# Fitting an antibody to an FHA domain

The surface covered by this antibody was a stretch of strands and neighbouring loops, with hydrophobic side chains set among glycines and prolines. It belonged to the target, an FHA domain protein from Actinomycetaceae, shown here as what may be a single domain. Every structure below, and every gain, loss or tie, was estimated by computation rather than measured.

Target: MPVVRLVFDDGVSRDLSGTLVVGRNPSVDPAHRGAELMPIADRQKSVSKTHAALTATPQGLLVEDLRSTNGTVVISADGNPVPVAPGFPIWATDGASVLFGGRRVKVVIR

Starting antibody Fv: VH: QVQLVQSGAEVKKPGSSVKVSCKASGGSFNIFGISWVRQAPGQGLEWMGGIVSILDTTNYAQKFQGRVTITADESTSTAYMELSSLRSEDTAVYYCARLNLFKVYFDFWGQGTLVTVSS VL: DIQMTQSPSSLSASVGDRVTITCRASQSIIYGFNWYQQKPGKAPKLLIYAASNLQSGVPSRFSGSGSGTDFTLTISSLQPEDFATYYCQQLHLKVVTFGQGTKVEIK

The predicted pose of the binder on its target:
Amino acid sequence: MPVVRLVFDDGVSRDLSGTLVVGRNPSVDPAHRGAELMPIADRQKSVSKTHAALTATPQGLLVEDLRSTNGTVVISADGNPVPVAPGFPIWATDGASVLFGGRRVKVVIR
Amino acid sequence: QVQLVQSGAEVKKPGSSVKVSCKASGGSFNIFGISWVRQAPGQGLEWMGGIVSILDTTNYAQKFQGRVTITADESTSTAYMELSSLRSEDTAVYYCARLNLFKVYFDFWGQGTLVTVSS
Amino acid sequence: DIQMTQSPSSLSASVGDRVTITCRASQSIIYGFNWYQQKPGKAPKLLIYAASNLQSGVPSRFSGSGSGTDFTLTISSLQPEDFATYYCQQLHLKVVTFGQGTKVEIK
Repeated sequence: MPVVRLVFDDGVSRDLSGTLVVGRNPSVDPAHRGAELMPIADRQKSVSKTHAALTATPQGLLVEDLRSTNGTVVISADGNPVPVAPGFPIWATDGASVLFGGRRVKVVIR
Repeated sequence: QVQLVQSGAEVKKPGSSVKVSCKASGGSFNIFGISWVRQAPGQGLEWMGGIVSILDTTNYAQKFQGRVTITADESTSTAYMELSSLRSEDTAVYYCARLNLFKVYFDFWGQGTLVTVSS
Repeated sequence: DIQMTQSPSSLSASVGDRVTITCRASQSIIYGFNWYQQKPGKAPKLLIYAASNLQSGVPSRFSGSGSGTDFTLTISSLQPEDFATYYCQQLHLKVVTFGQGTKVEIK
């Protein structure tokens, strides 16, 4: 089972085995009731209250935009940016970055 | 409302350098990138490079690698493009453009800066 | 790097005509294909993003289509203010490429 590690832009690193809901002050999302809620600092005032869901799977990190104001984008390791449309999750593979507003996480899959 | 205001026109001699500034106002500088695109007289658009502060990355077109330096000062919301070893074919209008990473396009452009390289 | 070739390089058409401009990429484009309009003496302006999405404030007579390597910009009923040069673009963070441009002249 591959390990999905998230490396945040503030240096915090964590392993993920389920779903993480990130935001400025996230609340339970009906589609992700068992998810861990992770508040993140939003000094740039660009992160929605409940912004995105990040799910670890055997295939990588599944990224879902939870109707954020500024959007969510996945940038592949080779630099190809793909916006995440609400309701249409996309994959982030090893070496990708996920942006949610002014915050960034790098995806490391081992 | 986002606006990009560039420094004024410059006349330079071959072999010298030019540094053009691009100040962003009316919106957040922090979550987007700035690219530089030039246009020689009667010619098309040519991307030179860009800086994406949120990713801590700077990328240059291969043609300009080694001659162009792009930097940003987030405290003043200003990006800079410096082109060295100028030649007559570097005579062009130089644009800055804001990269919207979330929509994947250039949404705002500066007014352009004419750089003329002549002896 | 992806090369972008536009056709035609220039065209003349009458007010009311349907105008079609094509752009061919040397490699398949996954995302980040856009169309820009540039009028003389002005900076470019975004028209179409993600191949087919109309930017806010752009008249509905403009439309984009295509995927992979072949893309088309259409002006359904050409207006006098549409006299401009049109550029396709592929946007990748490491490399941004523009087509050579298509100049549209009104007869």

H: and L: mark the binder's heavy and light chains, each numbered sequentially, and unprefixed residues belong to the target. Each step altered the template, the best design up to that point.

## 1. H:L55, H:F102 and L:L93

In H:L55→Y/H:F102→K/L:L93→I, the heavy-chain leucine had rested on I75 and L99, the phenylalanine on G71, V73, L99 and G101, and the light-chain leucine on I75, G79 and P81, with a backbone hydrogen bond to G79. The variant was predicted to bind far more weakly than the template and could not be placed reliably. Putting a charge on a nonpolar patch was a plausible cause, though the changes were not separated.

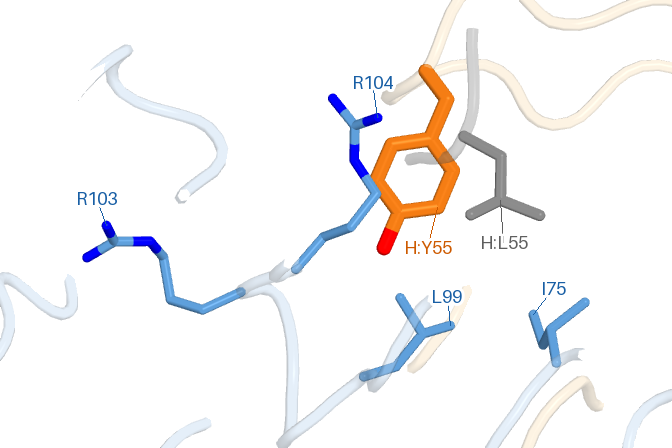
H:L55→Y on the earlier pose near I75, L99, R103 and R104, with the old side chain gray, the new one orange and target residues blue. Dashes in these pictures mark polar contacts in a single prediction; the text counts only contacts that most of the models share.

## 2. H:I31, H:L55 and L:K94

H:I31→S/H:L55→E/L:K94→W replaced side chains touching G102, I75 and L99, and D78, respectively. Predicted binding was a tie, and the template stayed. In a shifted pose, H:E55 kept I75, hydrogen-bonded to S97 and formed a salt bridge with K106, while L:W94 lay against G79 and N80. These gains may have offset the lost hydrogen bonds to Q44 and R104.

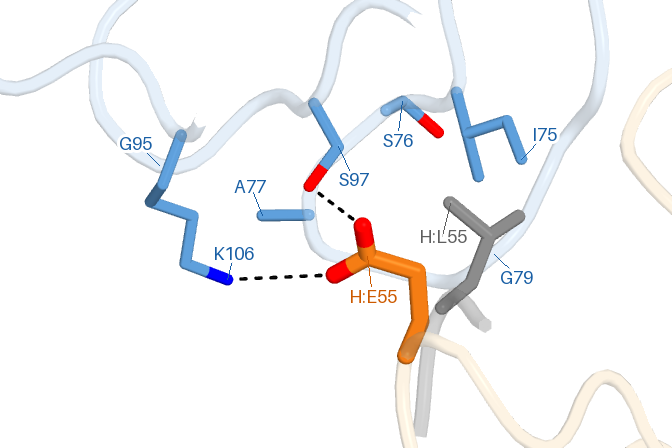
H:L55→E near I75, S97 and K106, with the old binder laid onto the new pose.

## 3. L:L91

L:L91→R changed a leucine that only grazed P81. Modelled binding proved far inferior to the template's, with no dependable pose. So slight a contact did not explain the loss, but a long, charged side chain may have disturbed the antibody's own loops.

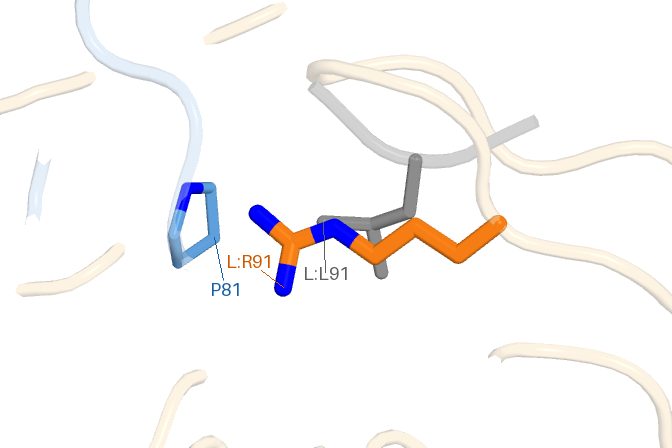
L:L91→R beside P81.

## 4. H:I31, H:L101 and L:Y31

H:I31→L/H:L101→G/L:Y31→S altered the residues against G102, L99 and P83, respectively. Together they rendered the binder much weaker in the prediction, and no convincing complex emerged. The glycine and serine probably removed useful packing, though neither could be blamed alone.

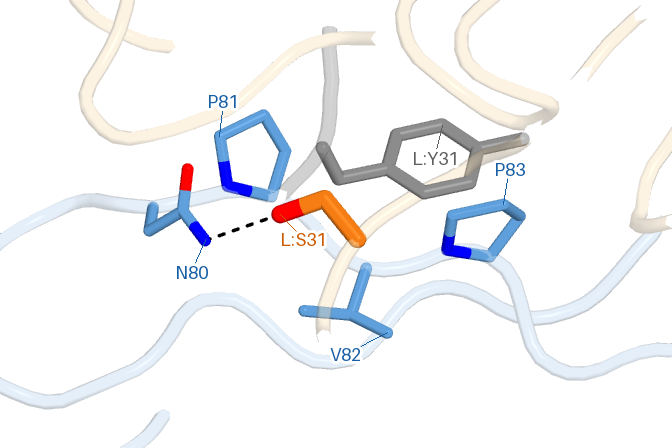
L:Y31→S near N80, P81, V82 and P83.

## 5. H:N30

H:N30→S shortened an asparagine that touched and hydrogen-bonded to Q44. The computed outcome was no real change in binding, so the asparagine stayed. Serine scarcely reached Q44, while H:F102 picked up N70. The hydrogen bond appeared to be worth little, as is common where water can substitute.

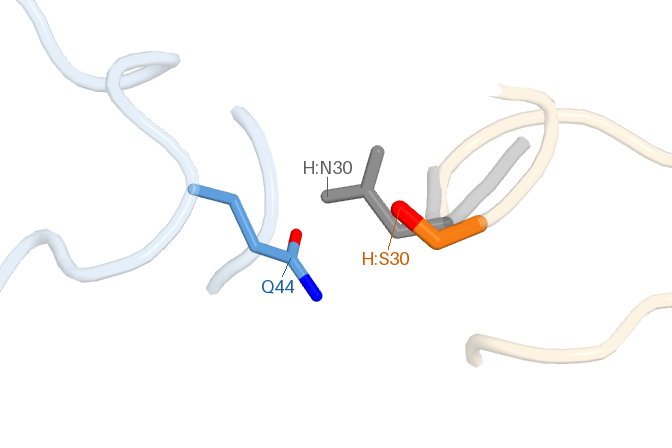
H:N30→S beside Q44.

## 6. H:I31

H:I31→V trimmed the side chain lying on G102. Variant and template were predicted to bind about equally, and the template stood. Valine made no lasting contact and the Q44 hydrogen bond disappeared, but H:F29 settled against S46 and N70, perhaps compensating.

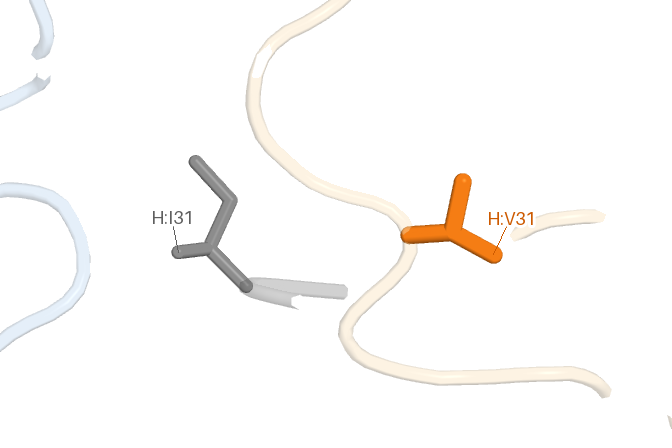
H:I31→V, with the old binder laid onto the new pose and no target residue close enough to draw.

## 7. H:L55

H:L55→G removed the side chain covering I75 and L99. The predicted advantage went to the template by a wide margin, and the variant had no trustworthy pose. Glycine probably left I75 uncovered and loosened the loop, whereas the glutamate in step 2 had still reached I75 and found polar partners.

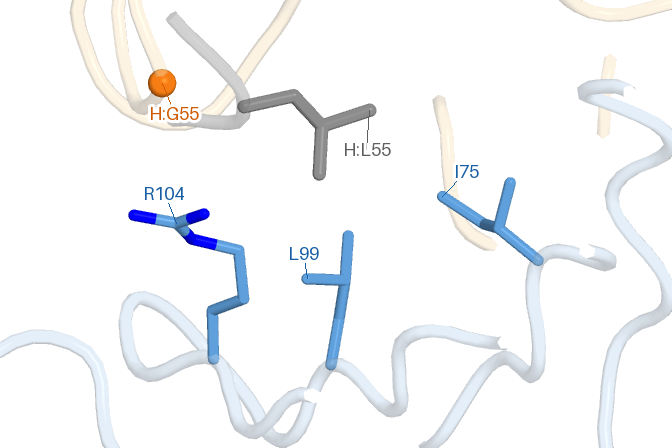
H:L55→G on the earlier pose, near I75, L99 and R104.

## 8. H:L101

H:L101→I moved the branch point of a side chain resting on L99. Set against the template, the variant showed superior computed binding and replaced it. Isoleucine touched I75 as well as L99, suggesting that the same nonpolar bulk fitted better in a different shape.

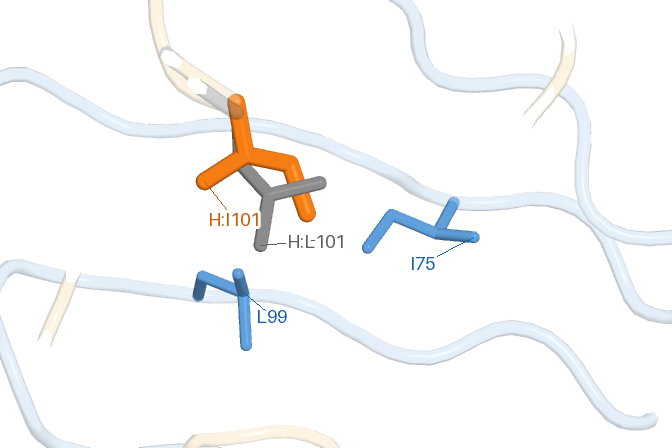
H:L101→I beside I75 and L99.

## 9. H:N30

H:N30→S was applied to the new template, where the asparagine still hydrogen-bonded to Q44. It left predicted binding neither stronger nor weaker and was not kept. Serine again only brushed Q44, further evidence that this bond was dispensable.

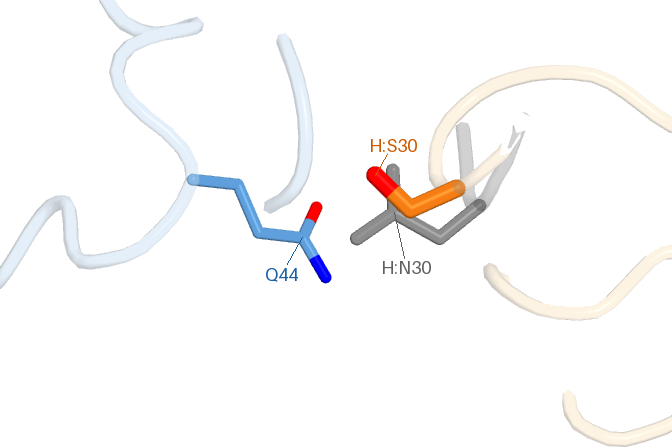
H:N30→S next to Q44.

## 10. L:Y31

L:Y31→K exchanged the aromatic ring on P83 for a flexible, charged chain. The result was a loss of predicted binding. Lysine touched V82 instead, and the backbone hydrogen bond from H:I54 to R104 vanished. Aromatic rings stack well on proline, and lysine probably could not supply that flat face.

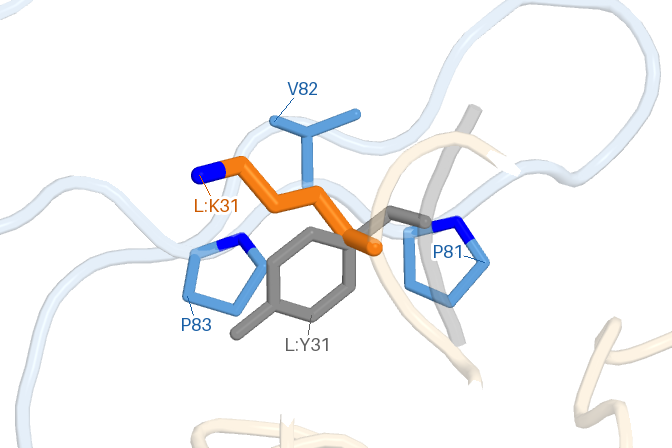
L:Y31→K near P81, V82 and P83.

## 11. H:V104

H:V104→M lengthened a side chain that sat against P81 and P83. The variant was expected to bind much more weakly than the template. Methionine kept only P83. Despite new contacts elsewhere, the hydrogen bonds to R104 and D78 were lost, as was the contact between H:I101 and I75. An unbranched chain may have fitted the prolines poorly and displaced its neighbours.

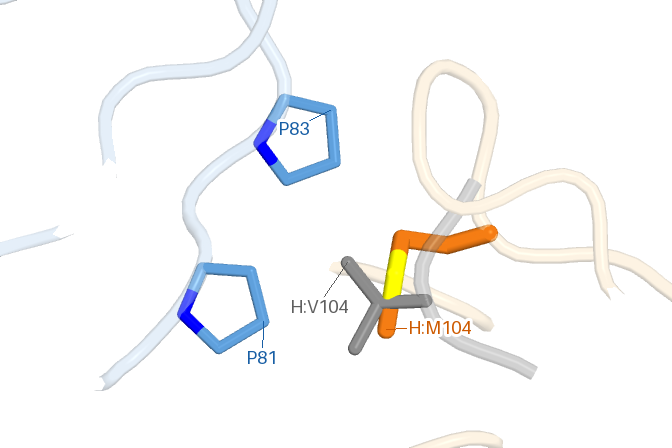
H:V104→M beside P81 and P83.

## 12. H:K103, H:V104 and L:H92

In H:K103→R/H:V104→L/L:H92→G, the lysine had grazed P83, the valine had touched P81 and P83, and the histidine had lain on G79 and N80 while hydrogen-bonding to the D78 backbone. The computed advantage went strongly to the variant, which became the template.

H:R103 hydrogen-bonded to the T69 backbone, and H:L104, unlike methionine, held both prolines. L:G92 made no steady contact, but L:K94 took over the D78 backbone bond and H:F102 gained T72. The bonds to Q44 and R104 dropped out, along with L:L93's contact with I75. The new anchor at T69 and a branched fit on the prolines may both have helped, but no change was tested alone.

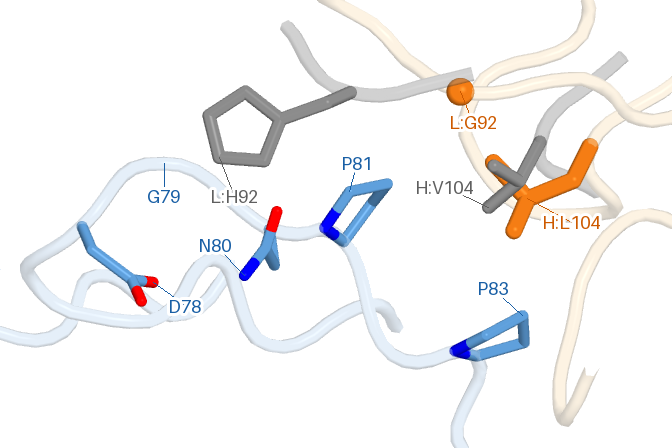
H:V104→L/L:H92→G near D78, G79, N80, P81 and P83.

## 13. H:S53, L:I30 and L:V96

H:S53→R/L:I30→K/L:V96→S changed residues that had no steady contact with the target. Modelled binding was superior to the template's, and all three were carried forward. The new residues made no steady contact either, so the contacts left the gain unexplained. Loop shape or overall charge might have contributed.

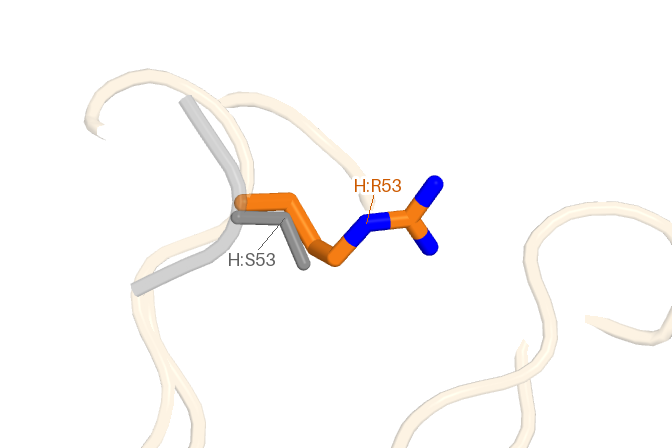
H:S53→R, with no target residue close enough to draw.

## 14. L:Y31

L:Y31→E put an acid in place of the ring, which by then covered V82 and P83. It made the binder far weaker in the prediction. Glutamate touched only P81, and H:L55 lost I75. With both charges faring poorly here, the missing ring seemed the likeliest shared cause.

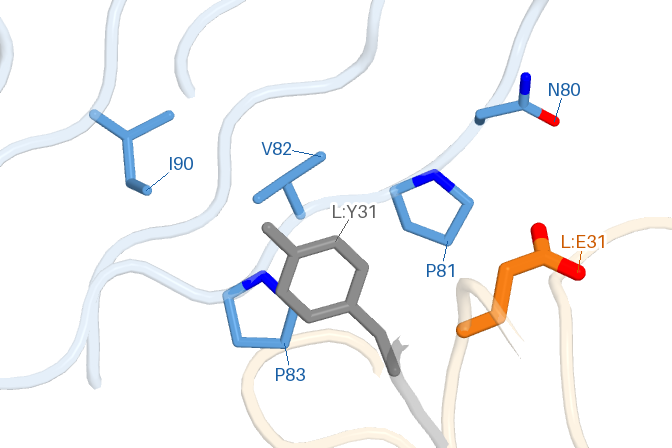
L:Y31→E near N80, P81, V82, P83 and I90.

## 15. H:N30

H:N30→S was tried with the asparagine now only skimming Q44. Predicted binding did not appreciably change, and the template remained. This time serine did hydrogen-bond to Q44, so gaining that bond seemed to matter as little as losing it.

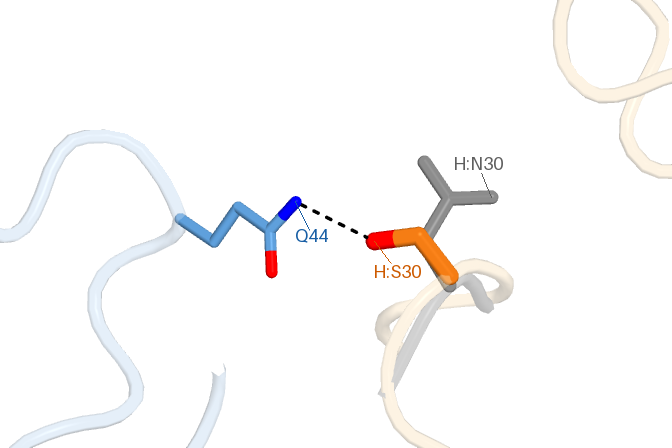
H:N30→S alongside Q44.

## 16. H:F102

H:F102→Y added a hydroxyl to the ring lying on N70, G71, T72, V73, L99 and G101. The two designs were computed to bind about equally, and phenylalanine stayed. Tyrosine lost T72 but kept the rest and hydrogen-bonded to the G101 backbone. The ring itself probably did most of the work.

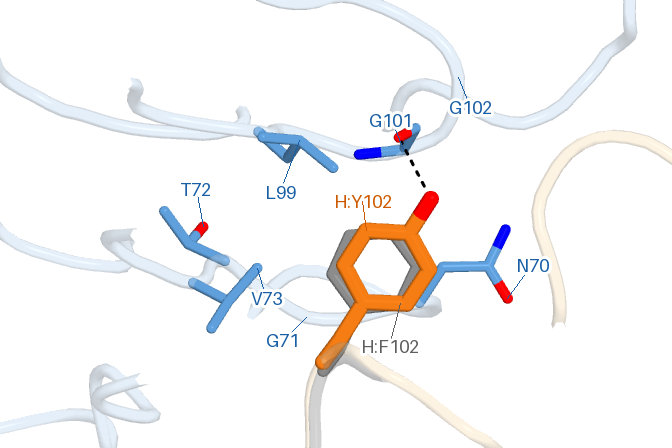
H:F102→Y among N70, G71, T72, V73, L99, G101 and G102.

## 17. H:I31

H:I31→K introduced a charge where isoleucine touched G102. The prediction heavily favored the template. Lysine moved to S46, while H:N30 bonded to Q44 and H:I101 touched L99. Valine had been tolerated, as had serine alongside other changes, so lysine's length or charge was a likelier problem than the lost G102 contact.

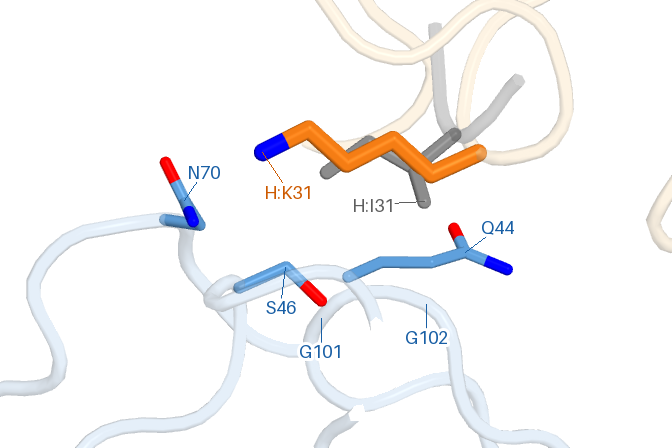
H:I31→K near Q44, S46, N70, G101 and G102.

## What the predictions favor

The best design came from step 13 and was predicted to bind far better than the start, with a confidently modelled interface. It carried H:S53→R/H:L101→I/H:K103→R/H:V104→L and L:I30→K/L:H92→G/L:V96→S.

Final Fv: VH: QVQLVQSGAEVKKPGSSVKVSCKASGGSFNIFGISWVRQAPGQGLEWMGGIVRILDTTNYAQKFQGRVTITADESTSTAYMELSSLRSEDTAVYYCARLNIFRLYFDFWGQGTLVTVSS VL: DIQMTQSPSSLSASVGDRVTITCRASQSIKYGFNWYQQKPGKAPKLLIYAASNLQSGVPSRFSGSGSGTDFTLTISSLQPEDFATYYCQQLGLKVSTFGQGTKVEIK

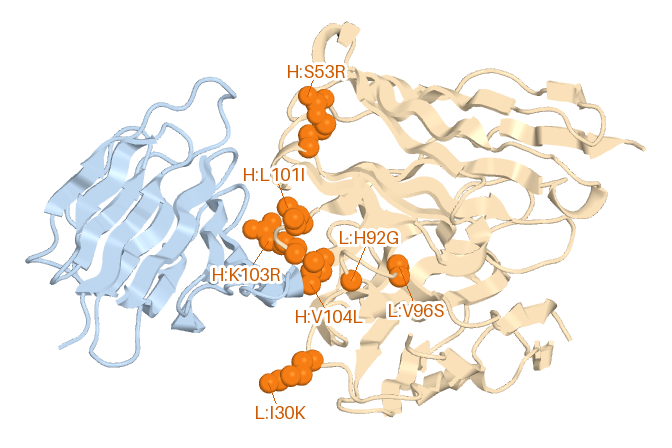
The final complex, with the target pale blue, the binder pale orange and side chains that differ from the start as orange spheres.

The predictions favored nonpolar cover for this surface. That meant an aromatic ring at H:102 over G71, V73 and G101, and branched aliphatic residues at H:54 and H:55 around L99, G102 and I75. Isoleucine was preferred to leucine at H:101, although its contacts did not persist in the final model. The P81 to P83 stretch suited tyrosine at L:31, valine or leucine at H:104, and leucine at L:93.

Polar contacts in the final model ran from H:R103 to the T69 backbone, from L:K94 to the D78 backbone, and from the H:I54 backbone to R104, though none was tested in isolation. A hydrogen bond to Q44 made little predicted difference.

The predictions argued against glycine at H:55, methionine at H:104, lysine at H:31, arginine at L:91, and either charge in place of the L:Y31 ring.